Reading an antibody interface with a barstar domain

A phenylalanine on a loop of the target meets both chains of the starting antibody, beside a stretch of strands contacted by the heavy chain. The target is a barstar (barnase inhibitor) domain-containing protein from Eubacteriales, and the binder is an antibody Fv. Every structure and binding outcome here is computed rather than measured.

Target sequence: MKLLLLDMNEMESEEAVHNYLMEKLAFPDYYGKNLDALSDMLTDGAAGNVCVELVRCTALDAPVKKFEAKLETVLEDAAQTVEERDGKFYAVFAGFEPLEPSSMWG

Starting antibody: VH: QVQLVESGGGVVQPGGSLRLSCAASGFKFEVLNMHWVRQVPGKGLEWVAIIGAVVGNKYYADSVQGRFTISRDNSKKTLFLRMNSLRAEDTAVYYCAKNPNGRETMDYWGQGTLVTVSS VL: DIQMTQSPSTLSASVGDRVTITCRASQGIDDYLAWYQQKPGKAPKLLIYKASNLQSGVPSRFSGSGSGTEFTLTITSLQPEDFATYYCQQYYDGYTFGQGTKVEIK

Predicted structure:
């Protein structure tokens, strides 16, 4: 399973998010870089077996906040759709400030 | 069938320490965010901490920051809460809870374990 | 921190009544709001997510509405099993519960 952190605090634009996802999930060159195209890629299995953790942008007035909300809906809907088909896409969300440095030693 | 079972609660003196455990089964533990939430008997709910699935980033309520540590062992499907410097106001039932795939709400909760901080 | 204020704190109602509980956020939280039901001696149960979406298995007499700072939970025909304490929770930035609304039989 591919584990991907999508930290919206590091994203300057909607296009930056699409470019990041395209690179990390190895989307094909014809990827349309829009939310409908993303939904298709996630639900058609182009991403493979993947878990995406989205960390929300903490700046409430950031340009990406409106896009962030739409992106969350796409990820949520894709996860639900794929789960109904016994598929393998997981989406998780963190609704808080930038995360503390990892100390995950269990 | 999803199960979350808390353990490790008990009576402890102020300034003491406890470690709570939450045993998980029936779901893919390693890819879901996990929370601790507490409730003083007869009172409201208070969120305590979250640990992320991917990088295991941690976030705490201000009331416990610096005293409590959330952690997880994905190989044992177990969530932990280490509580240090315990105070009387930490007396509560402690629940673990999970997020479902693709949502941030707490769709499954354990039965809770009681922590009592008393002389 | 985003504070959540519920009203009323206690509500007396009869079976068959329409019940409305209000939750107010100290700042805008878009629609990142959940409602939970808790019966004595039991863990909370999720009712509503994303302000208005009914959790699977929850009766259709429950509904949620609102966005921004003002939210409501409505029970259109109160049943004996609905006497419980209800909590709202924001998950826009951190995780904050309201203080609860106890619905009692009158």
């Amino acid at each position: 399973m591919k584990l991907l952190l999508l930290d919206m605090n590091e994203m300057e634009s909607e296009e930056a998010v699409h470019n990041y996802l395209m690179e990390k999930l190895a989307f094909p060159d014809y990827y349309g870089k829009n939310l409908d195209a993303l939904s298709d890629m996630l639900t058609d299995g182009a991403a493979g077996n993947v878990c995406v953790e989205l960390v929300r942008c903490t700046a409430l007035d950031a340009p990406v906040k409106k896009f962030e909300a739409k992106l969350e809906t796409v990820l949520e809907d894709a996860a639900q759709t794929v789960e109904e088909r016994d598929g393998k896409f997981y989406a998780v969300f963190a609704g808080f400030e930038p995360l503390e440095p990892s100390s995950m030693w269990g | 069938q999803v199960q979350l079972v808390e353990s490790g609660g008990g009576v402890v003196q102020p300034g003491g320490s406890l470690r709570l455990s939450c045993a998980a089964s029936g779901f893919k533990f390693e890819v879901l965010n996990m929370h601790w939430v507490r409730q003083v008997p007869g009172k409201g709910l208070e969120w305590v901490a979250i640990i992320g699935a991917v990088v295991g980033n941690k976030y705490y309520a201000d009331s416990v920051q610096g005293r409590f540590t959330i952690s997880r062992d994905n190989s044992k499907k177990t969530l932990f809460l280490r509580m240090n410097s315990l105070r009387a106001e930490d007396t509560a039932v402690y629940y673990c809870a999970k997020n479902p795939n693709g949502r941030e709400t707490m769709d499954y909760w354990g039965q809770g374990t009681l922590v009592t901080v008393s002389s | 921190d985003i504070q959540m204020t519920q009203s009323p704190s206690t509500l007396s109602a009869s079976v068959g009544d329409r019940v409305t509980i209000t939750c107010r956020a100290s700042q805008g939280i878009d629609d990142y709001l959940a409602w939970y039901q808790q019966k004595p001696g039991k863990a909370p149960k999720l009712l509503i997510y994303k302000a208005s979406n009914l959790q699977s298995g929850v009766p259709s007499r429950f509904s949620g509405s609102g966005s921004g700072t003002e939210f409501t939970l409505t029970i259109t025909s109160l049943q004996p099993e609905d006497f419980a304490t209800y909590y709202c929770q924001q998950y826009y930035d951190g995780y904050t519960f309201g203080q609860g609304t106890k619905v009692e039989i009158k």

Binder residues carry H: for the heavy chain or L: for the light, and target residues have no prefix. Numbering is sequential along each chain. Each design is built on and compared with the current lead, initially the starting antibody.

Q: True or false: V to L at position H:55 strengthens binding.

A: False; predicted binding is essentially unchanged. Either side chain rests against target L5 from CDR-H2, and losing a backbone hydrogen bond to S102 seems to cost little.

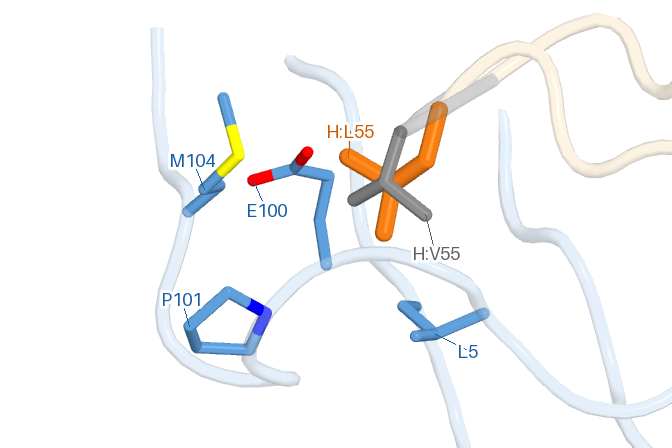
V to L at position H:55, with the old side chain gray, the new one orange and target L5, E100, P101 and M104 blue. Here and below, any dashes link polar atoms that lie close in one sampled model; only those that persist from model to model count as bonds in the text.

Q: Suppose I to L at position H:51 and G to R at position L:94 are present. Is this a poorer binder?

A: No, it is predicted to be about as good. H:51 has no lasting target contact either way. In CDR-L3, L:R94 keeps the backbone hydrogen bond with G95 and adds contact with F96, without evident benefit.

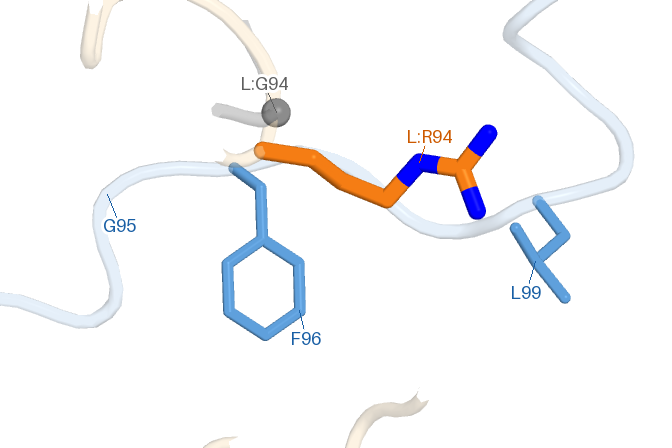
G to R at position L:94, beside target G95, F96 and L99.

Q: If we swap in N to S at position H:101, does the binder hold on any differently?

A: Yes, its predicted hold weakens. In CDR-H3, H:N101 hydrogen-bonds to the backbones of F89 and A91. Serine keeps the A91 bond and Y90 contact but seems too short to reach F89. Contacts with target M1 and L3 also go, although H:R103 gains a salt bridge with E76.

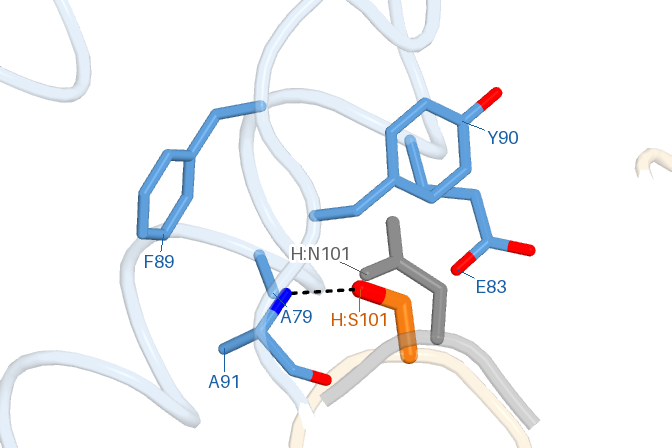
N to S at position H:101, beside target F89, Y90 and A91.

Q: After G to I at position H:102 and G to N at position L:94, does binding go down?

A: Yes, predicted binding falls sharply, and no reliable pose emerges. Both glycines bond backbone to backbone, H:G102 with A91 and L:G94 with G95. Since L:94 accepts arginine, crowding at H:102 is the likelier cause, though neither substitution is isolated.

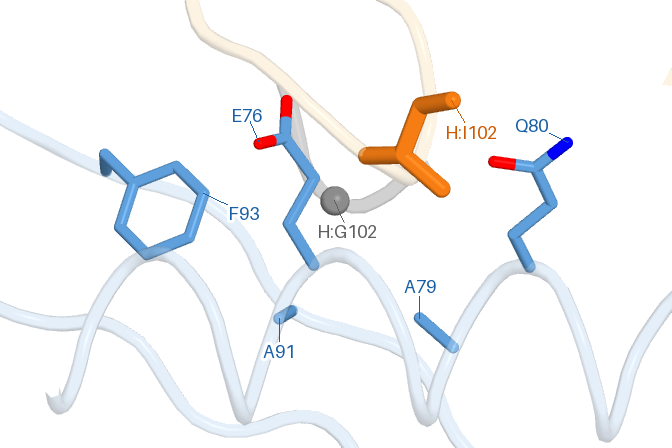
G to I at position H:102, beside target A79, A91 and F93.

Q: True or false: R to Y at position H:103 strengthens binding.

A: False; predicted binding weakens and the pose becomes uncertain. The arginine only grazes E76, A91 and F93, so its contacts explain little, though its charge may suit acidic E76.

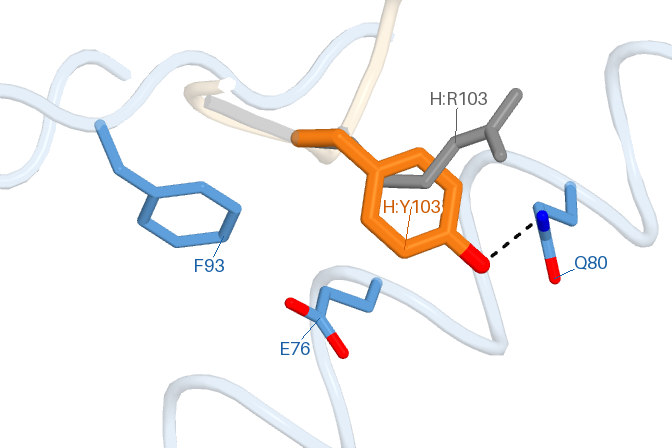
R to Y at position H:103, beside target E76, Q80 and F93.

Q: Suppose we make N to T at position H:57 and E to R at position H:104. Is this a poorer binder?

A: Yes, a poorer one in the prediction. H:57 trades a faint contact with S102 for one with E53. Arginine at H:104 keeps the F93 contact and pairs with E72, but replaces the salt bridge to R56 with a like charge, a plausible cause.

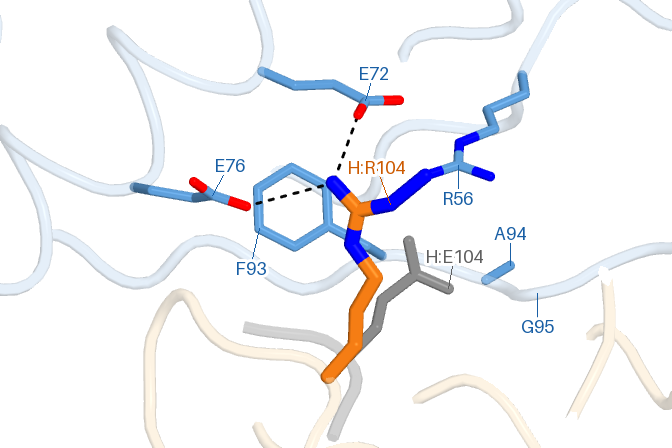
E to R at position H:104, beside target R56, E72 and F93.

Q: With E to F at position H:104 and D to Q at position L:93, does the binder hold on differently?

A: Yes, its predicted hold is far weaker, with no dependable pose. L:D93 only brushes G95, F96 and E97, so suspicion falls on phenylalanine, which cannot replace the salt bridge with R56.

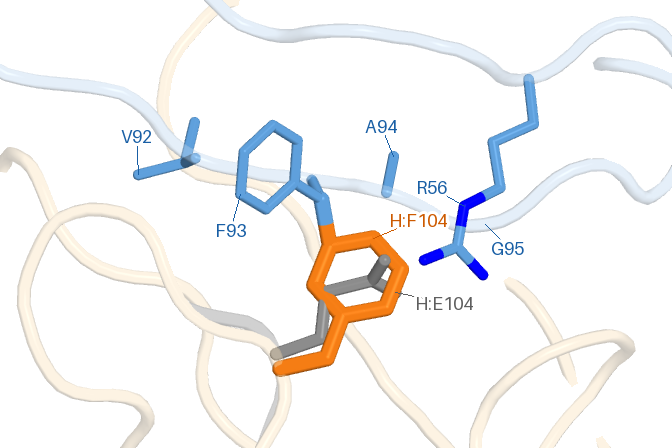
E to F at position H:104, beside target R56 and F93.

Q: After I to A at position H:50, does binding drop?

A: No, predicted binding stays level. Alanine loses isoleucine's contact with F96, perhaps affordably because H:Y59 and L:Y95 also touch that ring.

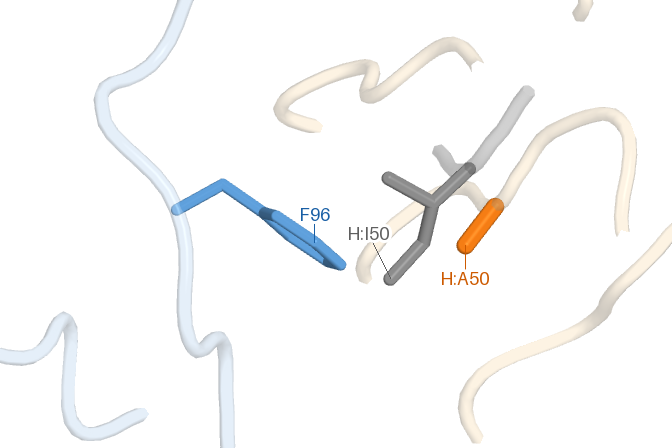
I to A at position H:50, beside target F96.

Q: True or false: N to F at position H:33 with K to N at position L:50 strengthens binding.

A: False; predicted binding weakens, and the pose is in doubt. H:N33 in CDR-H1 hydrogen-bonds to the F93 backbone, which a phenyl ring cannot do. That may matter more than L:K50's faint contact with T73.

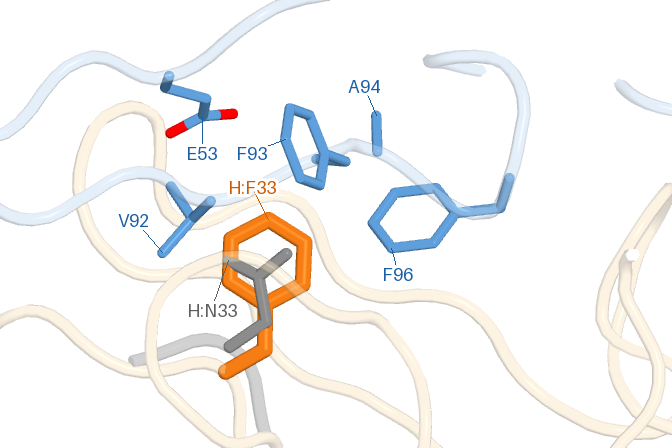
N to F at position H:33, beside target V92 and F93.

Q: Suppose A to P at position H:53 and V to L at position H:55 are present. Is this a poorer binder?

A: No, it is predicted to be better, and it becomes the current lead. Proline gives up a backbone hydrogen bond to E53 and settles against V92, while H:N57 gains a bond to E53. H:L55 still touches target L5. Since leucine alone changes little, proline probably drives the gain, perhaps by adding nonpolar contact and stiffening CDR-H2.

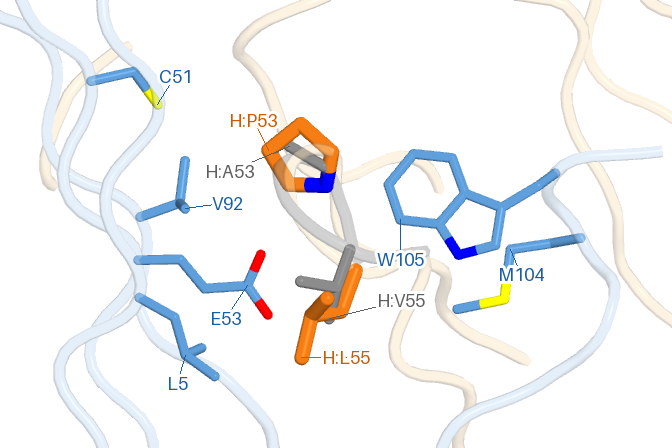
A to P at position H:53 and V to L at position H:55, beside target L5, E53 and V92.

Q: If we swap in N to D at position H:57 and Y to M at position L:32, does the hold change?

A: Yes, the predicted hold improves, and both substitutions join the current lead. The contacts do not explain why. H:57 exchanges its hydrogen bond with E53 for a like charge nearby, and L:32 goes from grazing E72 to grazing R56 and E97.

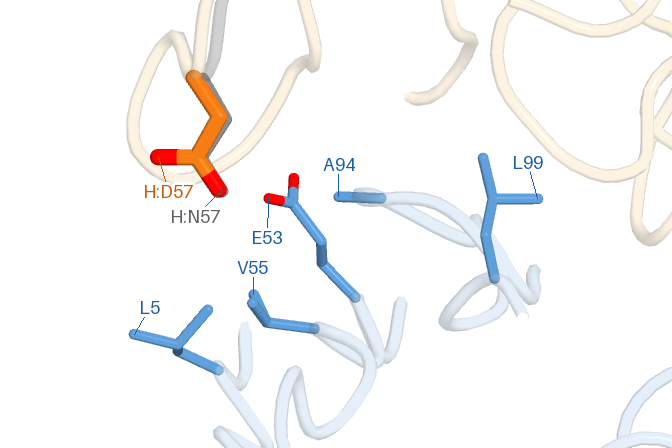
N to D at position H:57, beside target L5, E53 and V55.

Q: After N to G at position H:101 and Y to T at position L:92, does binding go down?

A: Yes, predicted binding drops steeply, leaving no trustworthy pose. Glycine removes a side chain that, in the current lead, touches Y90 and bonds to E83 and the F89 and A91 backbones. L:Y92 lies against E97 and shares a backbone bond with it, so either substitution could contribute.

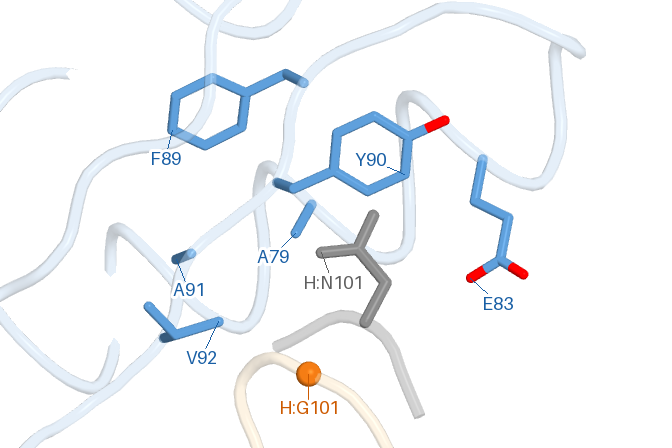
N to G at position H:101, beside target E83, F89, Y90 and A91.

Q: True or false: K to I at position H:28 with G to W at position L:94 strengthens binding.

A: False; predicted binding is far weaker. H:28 keeps Y90 but loses M1, and L:94 goes from brushing F96 to pressing on G95. The pose shifts, separating H:L32 from Y90 and H:Y59 from G95. Tryptophan may displace that tyrosine, but the two effects cannot be separated.

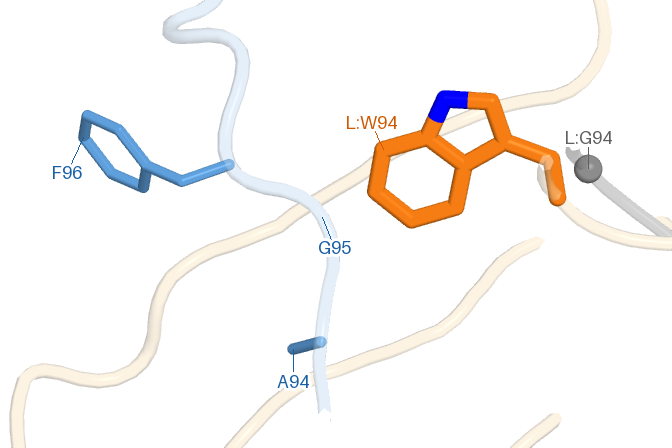
G to W at position L:94, beside target A94, G95 and F96, with the old binder laid onto the new pose.

Q: Suppose we make V to W at position H:31 and G to Y at position H:102. Is this a poorer binder?

A: Yes, it is predicted to be far poorer and cannot be placed reliably. H:V31 nestles against M1, C51 and Y90, and H:G102 bonds to the A91 backbone. Large rings may overfill either spot.

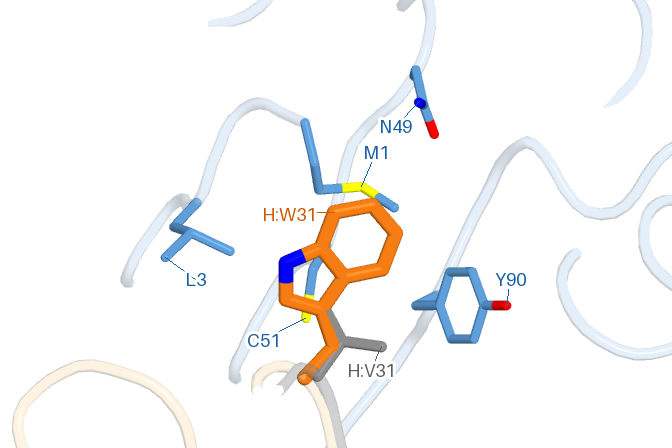
V to W at position H:31, laid onto the earlier pose beside target M1, C51 and Y90.

Q: With L to Q at position H:55 and Y to W at position L:92, does the binder hold on differently?

A: Not really; the predicted hold is much the same. Glutamine loses contact with target L5, while tryptophan preserves both the packing and the backbone bond with E97.

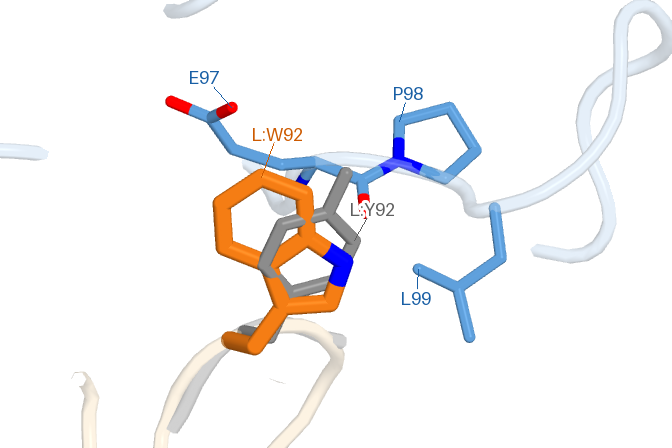
Y to W at position L:92, beside target E97, P98 and L99.

Q: After D to S at position L:93, does binding drop?

A: No, predicted binding rises, and this becomes the current lead. Aspartate touches F96 and L99, whereas serine touches E97 and L99 and hydrogen-bonds to the E97 backbone. L:Y92 loses its own bond there, and H:W47 gains contact with F96. A small, neutral hydroxyl probably suits this acidic loop better than a negative charge.

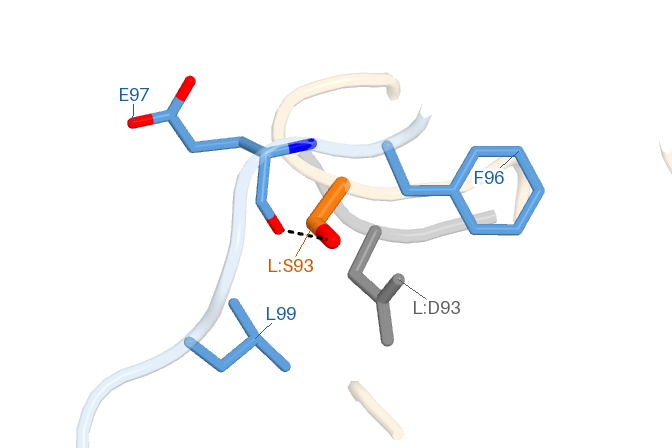
D to S at position L:93, beside target F96, E97 and L99.

Q: True or false: P to L at position H:53 with Y to K at position L:95 strengthens binding.

A: False; predicted binding weakens. Leucine keeps V92 and adds packing and a backbone bond with E53, but lysine scarcely reaches F96, where tyrosine rests. H:N33, H:W47 and H:Y59 lose contact with V92, F96 and A94, respectively. Lost aromatic packing, a looser CDR-H2 or both may be responsible.

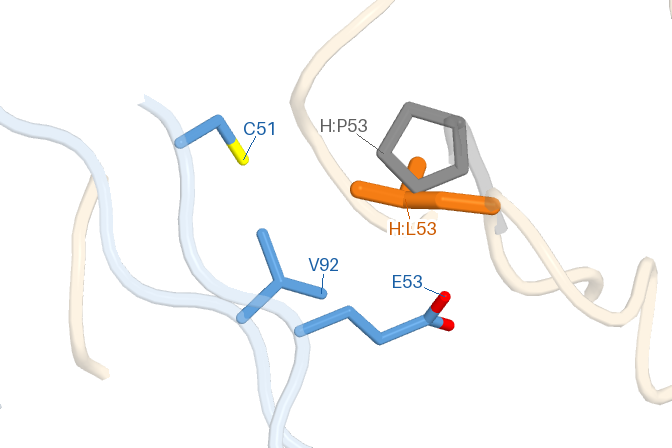
P to L at position H:53, beside target C51, E53 and V92.

The best design overall carries H:P53, H:L55, H:D57, L:M32 and L:S93. It is predicted to bind far better than the start, with a confidently modelled interface.

Final antibody: VH: QVQLVESGGGVVQPGGSLRLSCAASGFKFEVLNMHWVRQVPGKGLEWVAIIGPVLGDKYYADSVQGRFTISRDNSKKTLFLRMNSLRAEDTAVYYCAKNPNGRETMDYWGQGTLVTVSS VL: DIQMTQSPSTLSASVGDRVTITCRASQGIDDMLAWYQQKPGKAPKLLIYKASNLQSGVPSRFSGSGSGTEFTLTITSLQPEDFATYYCQQYYSGYTFGQGTKVEIK

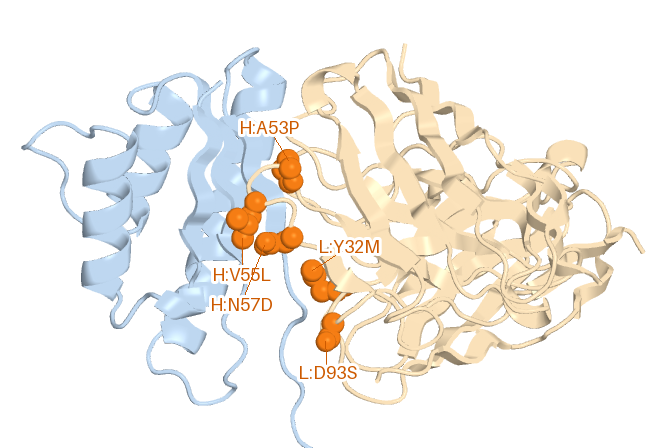
The whole final complex, with the target pale blue, the binder pale orange and side chains that differ from the start as orange spheres.

Along the target's strands, the predictions favor hydrogen bonds to the backbone: asparagine at H:101 for F89 and A91, glycine at H:102 for A91, and asparagine at H:33 for F93. Compact nonpolar residues fit alongside, with H:V31 on C51 and Y90, H:P53 on V92 and H:V54 on target L3 to L5. H:K28 covers M1 and Y90. Charge is matched by glutamate at H:104 facing R56 and arginine at H:103 near E76.

At the target's loop, they favor aromatic H:W47, H:Y59 and L:Y95 around F96, with an aromatic residue at L:92 and serine at L:93 beside E97. H:50, H:51 and H:55 tolerate the substitutions tried. The predictions argue against shortening H:101 or putting tyrosine at H:103. On the less certain evidence of paired substitutions, they also disfavor bulk at H:31 or H:102, tryptophan at L:94 and losing the acid at H:104.